# Substitutions in a minibinder against an RGS domain-containing protein

The target was an RGS domain-containing protein from ray-finned fishes (Actinopterygii).

Target sequence: MESENSLEVPERSGRPTPHEAQEWGRSLEALLSHHNGIQAFRSFLRSEFSEENIEFWVACQDYRATKSAAKVVPKARKIYSEYISIQAPKEINLDSQTREAITHSLAHPTMCCFNAAQRRVYSLMEKDSYPRFLKSQMYQDLIGSGQR

Starting minibinder: MKESERKEIENKLEKLKEDGKVVEKIHEDKELDEEMAYEIVRLLTRLAGPDPEMYEIRKAMKEVQKDRSKLDKFVEMLRKMIEKLIEEFEEELQ

In silico complex, binder last:
Amino acid sequence: MESENSLEVPERSGRPTPHEAQEWGRSLEALLSHHNGIQAFRSFLRSEFSEENIEFWVACQDYRATKSAAKVVPKARKIYSEYISIQAPKEINLDSQTREAITHSLAHPTMCCFNAAQRRVYSLMEKDSYPRFLKSQMYQDLIGSGQR
Amino acid sequence: MKESERKEIENKLEKLKEDGKVVEKIHEDKELDEEMAYEIVRLLTRLAGPDPEMYEIRKAMKEVQKDRSKLDKFVEMLRKMIEKLIEEFEEELQ
């Protein structure tokens, strides 16, 4: 599960440096571009009772990176059952129109079928959770602790 | 209102009513089930949106994890939010 997907990923000491964490403050995009940023933000969202948002976002990134045609349908259905269905255990906040569109696409899912939902969740995090993360004790400790 | 929108509101009501029963069970037993409480607060966070009372509920959840004497206060806050949301969604169905 924790396998890195890039040869350029540096060896880890187990925690990000303060300079890495400071870069995350530039934008939500910067925070989500790095494994350590995603994990820190996920921990914060857990404490805010909304971790499904980042989990869904990451699942959609993985879905779009799928190279095997045989894996597209199973992955799409797994994302739907976990996050989209009104019975989903980690249901994200979607309007009925967006949910209906995804439901209708499940028979023949495209690589873009979750894009609208992913953008909605990203917008929710950017407008709400991300500003609070930057003010959180968790983030302040990371940028000011001198963890090297 | 579209039929799909009505069904979504009805599903939200069903979930809220089930969580209401869990809250009353916690109250009767005088024991916090942290996993169930977490899931209730997660649902309320999603359904209430930016309601300022949700900040207080999330704070109360963290307090009761550390100090069980706060359980009655936490239960009452959950009950009030659940009742508020049920009332709002029932009004939408009319």

All structures and binding changes described here were predicted by computer, and none was measured.

## 1. T45M

Thr45, in the binder's second helix, only grazed target Glu48 and Phe49. With methionine there, predicted binding was far weaker, and the model could not place the binder reliably. The longer side chain may have lacked room, but there was no dependable structure to confirm this.

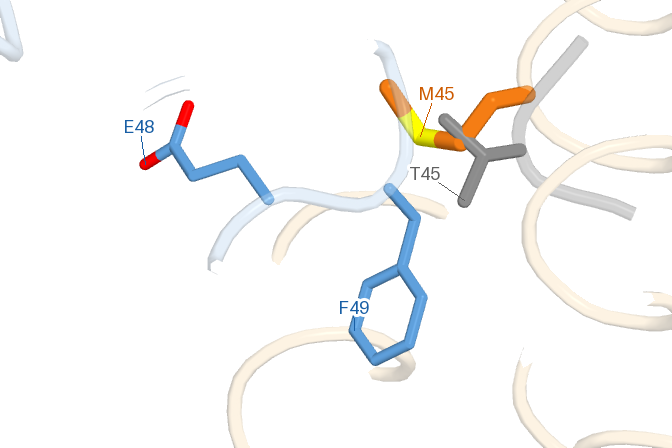
T45M near target Glu48 and Phe49, with the old side chain in gray, the new one in orange and target residues in blue. Here and below, any dashes link polar atoms that lie close in one sampled model; the description keeps to bonds found in a majority of the models.

## 2. E8F+Y38V+R46Y

Binder Glu8, in helix 1, lay against target Ser96 and formed a salt bridge with Arg99. In helix 2, Tyr38 touched target Phe49 and hydrogen-bonded to target Arg46, while the binder's own Arg46 lay along target Glu91, Ile92 and Asn93, pairing with Glu91.

The mutant came out far behind in the prediction, with no trustworthy binding mode. Removing charged partners for both Arg99 and Glu91 was a plausible cause, though no single substitution could be blamed.

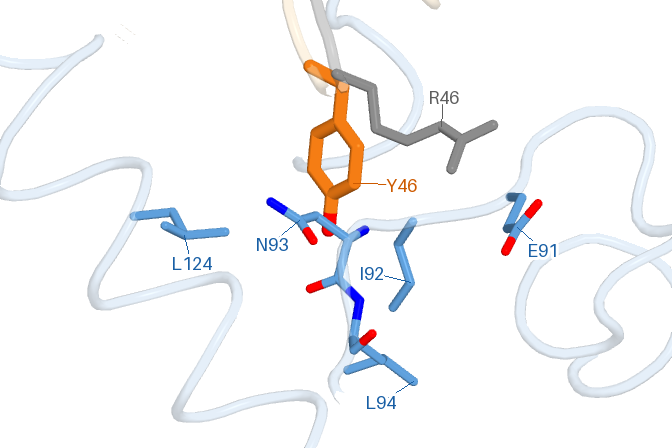
R46Y laid onto the earlier design's pose, beside target Glu91, Ile92 and Asn93.

## 3. R42K

Arg42, in binder helix 2, touched target Phe49, formed a salt bridge with Glu52 and hydrogen-bonded to the Pro89 backbone. The lysine mutant was a poorer predicted binder.

Lys42 kept the salt bridge and the Phe49 contact but lost the backbone bond. Elsewhere, binder Lys2 paired with target Glu100 as Ser4 lost its packing there. Arginine's broad guanidinium group can serve several acceptors at once, which lysine's amine probably could not match.

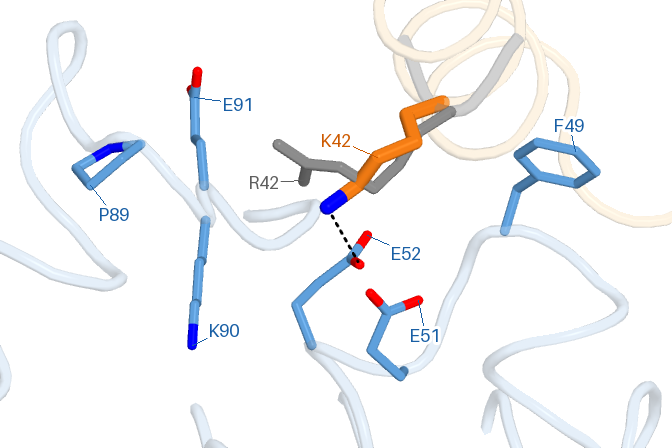
R42K among target Phe49, Glu52 and Pro89.

## 4. S4T+E5P+E8K

In binder helix 1, Ser4 hydrogen-bonded to target Glu100, Glu5 brushed Ser96, and Glu8 paired with Arg99. The combination was computed to be strongly unfavorable, and its placement on the target was uncertain. Lys8 would have faced a like charge in Arg99, and proline tends to disrupt helices, so either might have contributed.

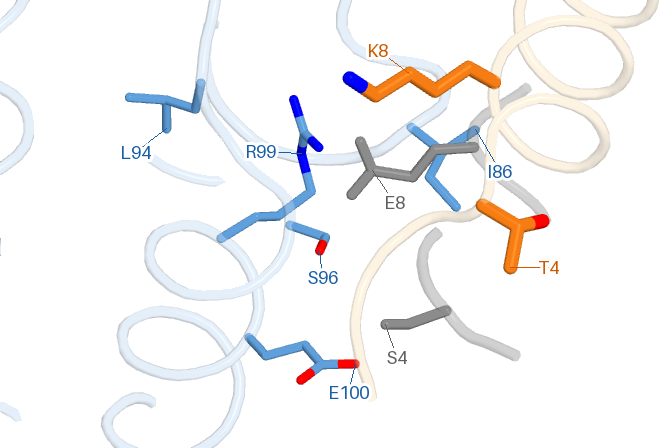
E8K and S4T near target Ser96, Arg99 and Glu100.

## 5. R46M

Binder Arg46 lay along the target's Glu91–Asn93 loop, engaging Glu91 through a salt bridge and a backbone hydrogen bond. Methionine came out ahead in the prediction, making this the best design so far.

Met46 covered the same residues, and its backbone hydrogen-bonded to target Asn93. Binder Arg42 picked up the bond to the Glu91 backbone, and Lys2 paired with target Glu100. A flexible, nonpolar chain apparently suited this loop well enough to make the salt bridge dispensable.

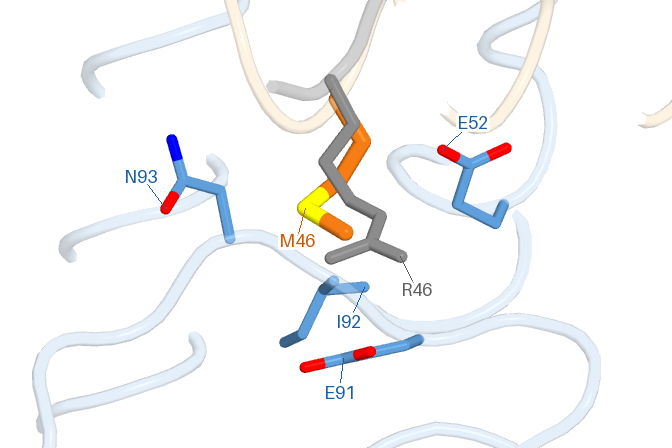
R46M beside target Glu91, Ile92 and Asn93.

## 6. M46H+R58Y

Binder Met46 rested on the Glu91–Asn93 loop. Arg58, in helix 3, lay against target Glu48 and Phe49, close to the like-charged Arg132. Predicted binding was much weaker than for the best design so far, and no credible arrangement of the complex emerged. Rigid rings may have fitted poorly where flexible chains had been, but the two effects could not be separated.

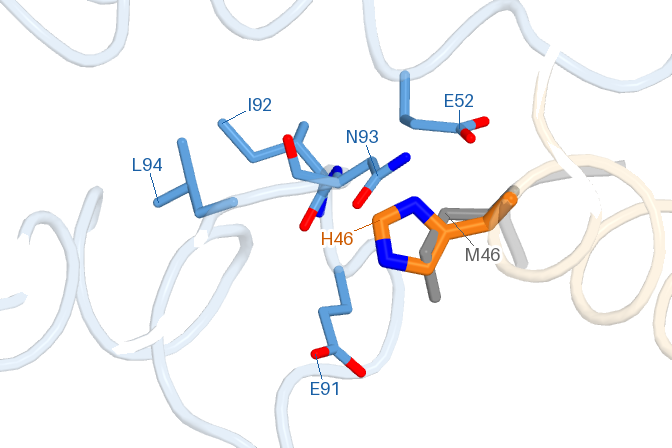
M46H laid onto the earlier design's pose, near target Glu91, Ile92 and Asn93.

## 7. P50M

Pro50, in the loop after binder helix 2, made only glancing contact with target Asp128. The substitution was computed to be favorable and was carried forward alongside R46M. Met50 settled against Asp128, suggesting that its extra reach added contact where proline had fallen short.

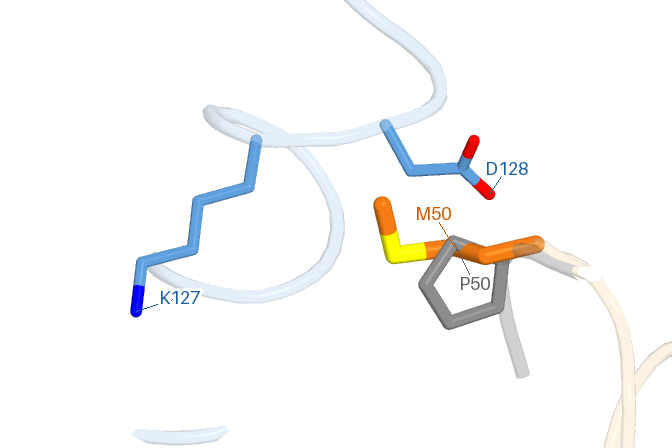
P50M next to target Lys127 and Asp128.

## 8. E5Y+Y38D

Binder Glu5 skimmed target Ser96, and Tyr38 leaned on target Phe49. This mutant was a far poorer predicted binder, which the model could not dock with any certainty. Aspartate would have put a charge beside the nonpolar Phe49 ring, a possible penalty, although the change at position 5 may also have mattered.

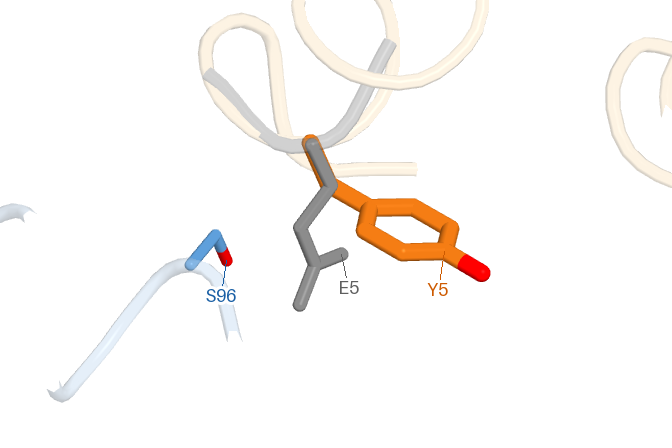
E5Y laid onto the earlier design's pose, near target Ser96.

## 9. E5D+M46F

Binder Glu5 sat at the edge of the interface by target Ser96, while Met46 covered Glu91, Ile92 and Asn93. The pair came out far behind in the prediction.

Yet Asp5 gained a hydrogen bond to Ser96, Phe46 kept methionine's contacts, and binder Arg42 gained contact with target Phe49. The contacts did not explain the loss.

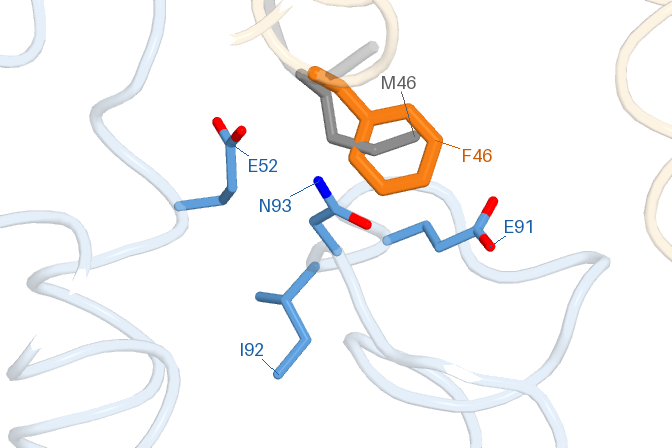
M46F beside target Glu91, Ile92 and Asn93.

## 10. E5A

Binder Glu5, with its faint contact to target Ser96, was changed alone. Predicted binding was weaker. Ala5 touched Ser96 just as lightly, so direct contacts offered no explanation. Glutamate might have contributed through longer-range charge effects or within its own helix.

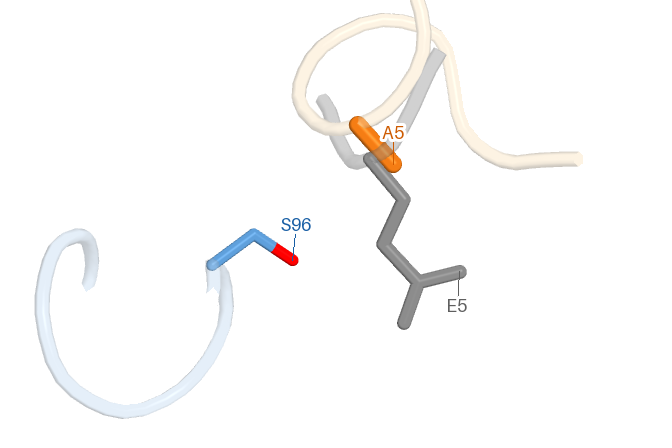
E5A near target Ser96.

## 11. L43Y+V75I

Neither Leu43, in binder helix 2, nor Val75, in helix 4, had a consistent contact with the target. The mutant was a better predicted binder and became the best design so far.

Tyr43 just reached target Glu91, Ile75 stayed away from the interface, and binder Lys15 lost its bonds to target Glu91 and the Ile86 backbone. The contacts did not account for the gain. Altered packing within the binder was one possibility, and neither substitution could be credited alone.

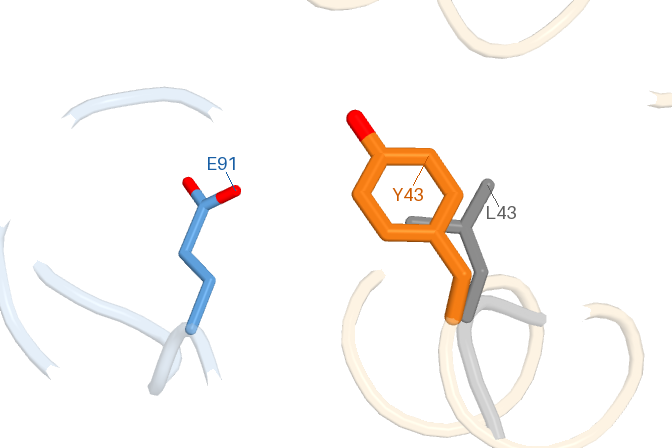
L43Y near target Glu91.

## 12. K73E

Lys73, in binder helix 4, lay outside the interface. Reversing its charge left predicted binding essentially unchanged, and the substitution was not kept. Glu73 also stayed clear of the target, which probably explained the tolerance, although binder Tyr38 regained its hydrogen bond to target Arg46.

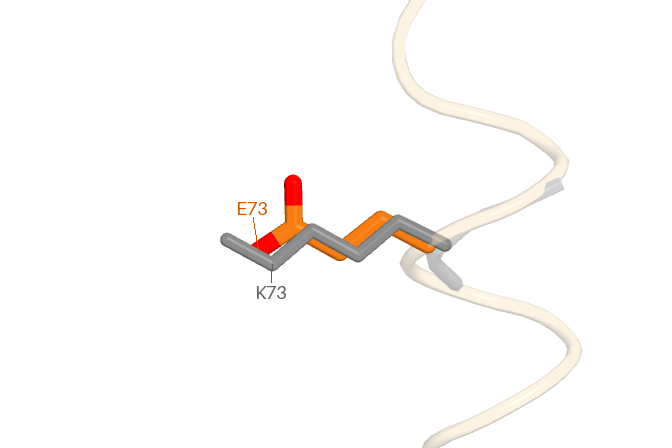
K73E, with no target residue close enough to be drawn.

## 13. M61F

Met61, in binder helix 3, rested against target Phe49. Phenylalanine was computed to be unfavorable. It still touched Phe49, so no lost contact explained the result. Methionine may have adapted to the space around the ring better than a second rigid ring could.

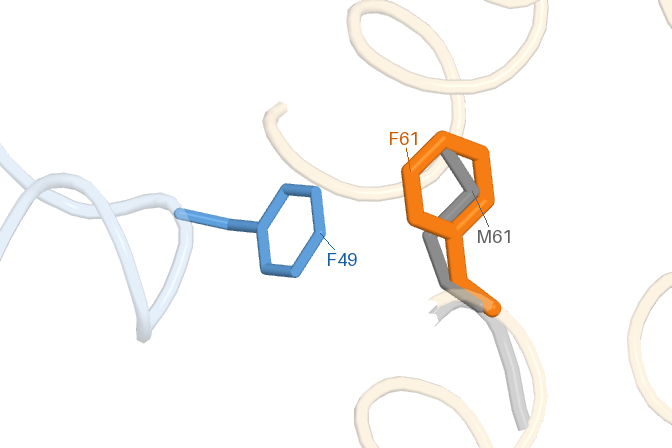
M61F against target Phe49.

## 14. K2S+K62R+Q65M

In binder helix 3, Lys62 hydrogen-bonded to the backbone of target Ser47. Gln65 in that helix and Lys2 near the N-terminus had no lasting target contacts at this stage. Predicted binding was stronger, and all three substitutions entered the best design so far.

Arg62 kept the Ser47 bond while adding a salt bridge to target Glu48 and contact with Phe49. Binder Arg58 also paired with Glu48. Since Ser2 and Met65 made no regular target contacts, Arg62 was the likeliest contributor, though it was not tested alone.

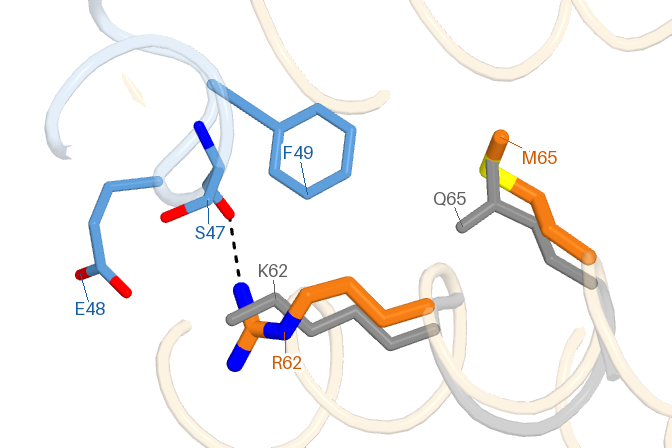
K62R and Q65M, shown with target Ser47, Glu48 and Phe49.

## 15. R42K

Binder Arg42 now touched target Lys90, paired with Glu52 and hydrogen-bonded to the Glu91 backbone. Lysine came out behind in the prediction in this background too.

Lys42 formed salt bridges with target Glu51 and Glu52 and touched Phe49, as did binder Thr45, but it left Lys90 and the Glu91 backbone. Binder Arg62 lost its salt bridge to target Glu48, and Tyr38 lost contact with target Arg46. Both lysine mutants gave up a backbone bond to the same target loop, suggesting that positive charge alone was insufficient.

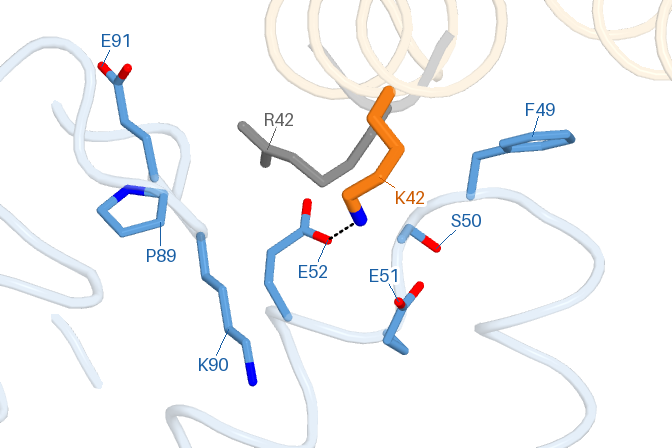
R42K among target Phe49, Glu51, Glu52, Lys90 and Glu91.

## 16. Y38V

Binder Tyr38 lay against target Arg46 and Phe49. Valine was computed to be roughly neutral and was not carried forward. It kept the Phe49 contact and lost the one with Arg46, so a small nonpolar side chain seemed sufficient. This also made Y38V a less likely cause of the loss in mutant 2, although the background differed.

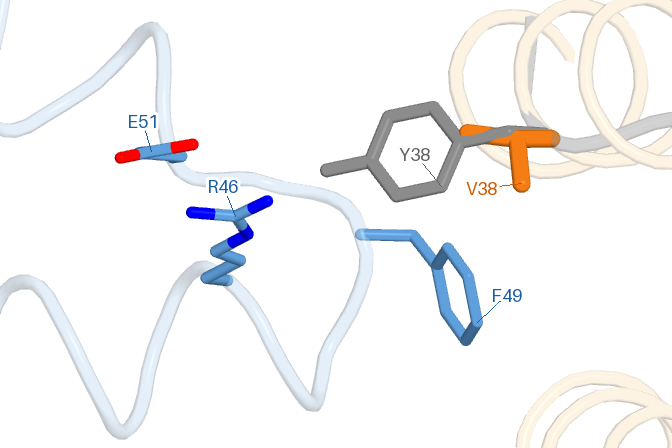
Y38V near target Arg46 and Phe49.

## 17. E14D+R42E+M50I

Glu14, in binder helix 1, grazed target Gln87. Binder Arg42 linked target Glu52 to the Glu91 backbone, and Met50 lay against target Lys127 and Asp128.

The mutant was a much poorer predicted binder, with no reliable position on the target. Glu42 would have faced acidic Glu52 and could not have donated arginine's hydrogen bond. That was the most plausible cause, though the shorter Asp14 and branched Ile50 could have contributed.

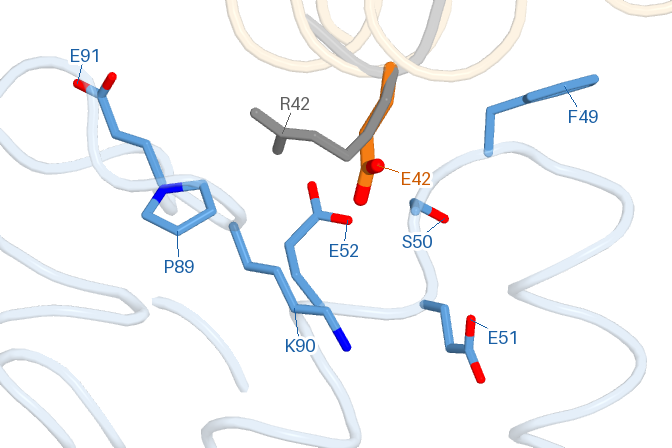
R42E laid onto the earlier design's pose, near target Glu51, Glu52 and Glu91.

## The final design and the target's preferences

Mutant 14 was the best overall, carrying K2S+L43Y+R46M+P50M+K62R+Q65M+V75I. Its predicted binding was far stronger than that of the starting design, and its interface was modelled with confidence.

Final sequence: MSESERKEIENKLEKLKEDGKVVEKIHEDKELDEEMAYEIVRYLTMLAGMDPEMYEIRKAMREVMKDRSKLDKFIEMLRKMIEKLIEEFEEELQ

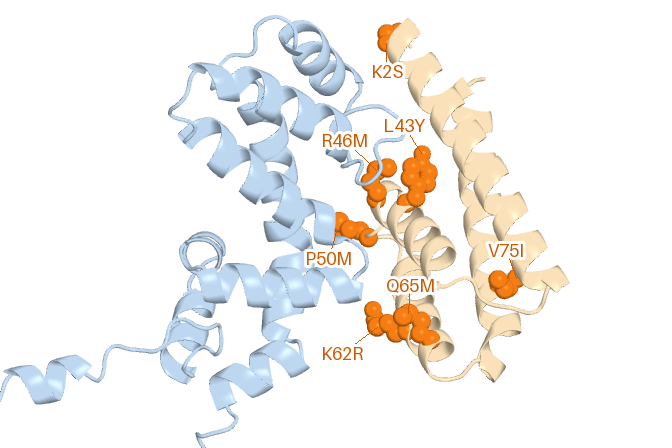
The final complex, with the target in pale blue, the binder in pale orange and side chains that differ from the start as orange spheres.

The predictions favored nonpolar contact around target Phe49, supplied by binder Tyr38, Val41, Met61 and the long chains of Arg58 and Arg62. Valine served about as well as tyrosine at 38, while methionine did better than phenylalanine at 61.

At the target's acidic residues, the predictions favored arginines. Binder Arg42 joined Glu52 to the Glu91 backbone, Arg58 and Arg62 paired with Glu48, and Arg62 also held the Ser47 backbone. Flexible methionines were preferred at binder position 46, along target Glu91–Asn93, and at 50, against Lys127 and Asp128. Binder Tyr55 also engaged target Asp128 and Arg132. In helix 1, Glu8 supplied an acidic partner for target Arg99, while Ser4 touched Glu100 and Asn11 touched Ile86.

Single substitutions in the predictions argued against lysine at binder position 42, methionine at 45, phenylalanine at 61 and alanine at 5. Rings at 46 or 58, an acid at 38 or 42, and loss of the acid at 8 also looked worth avoiding, with less certainty because each appeared only alongside other substitutions.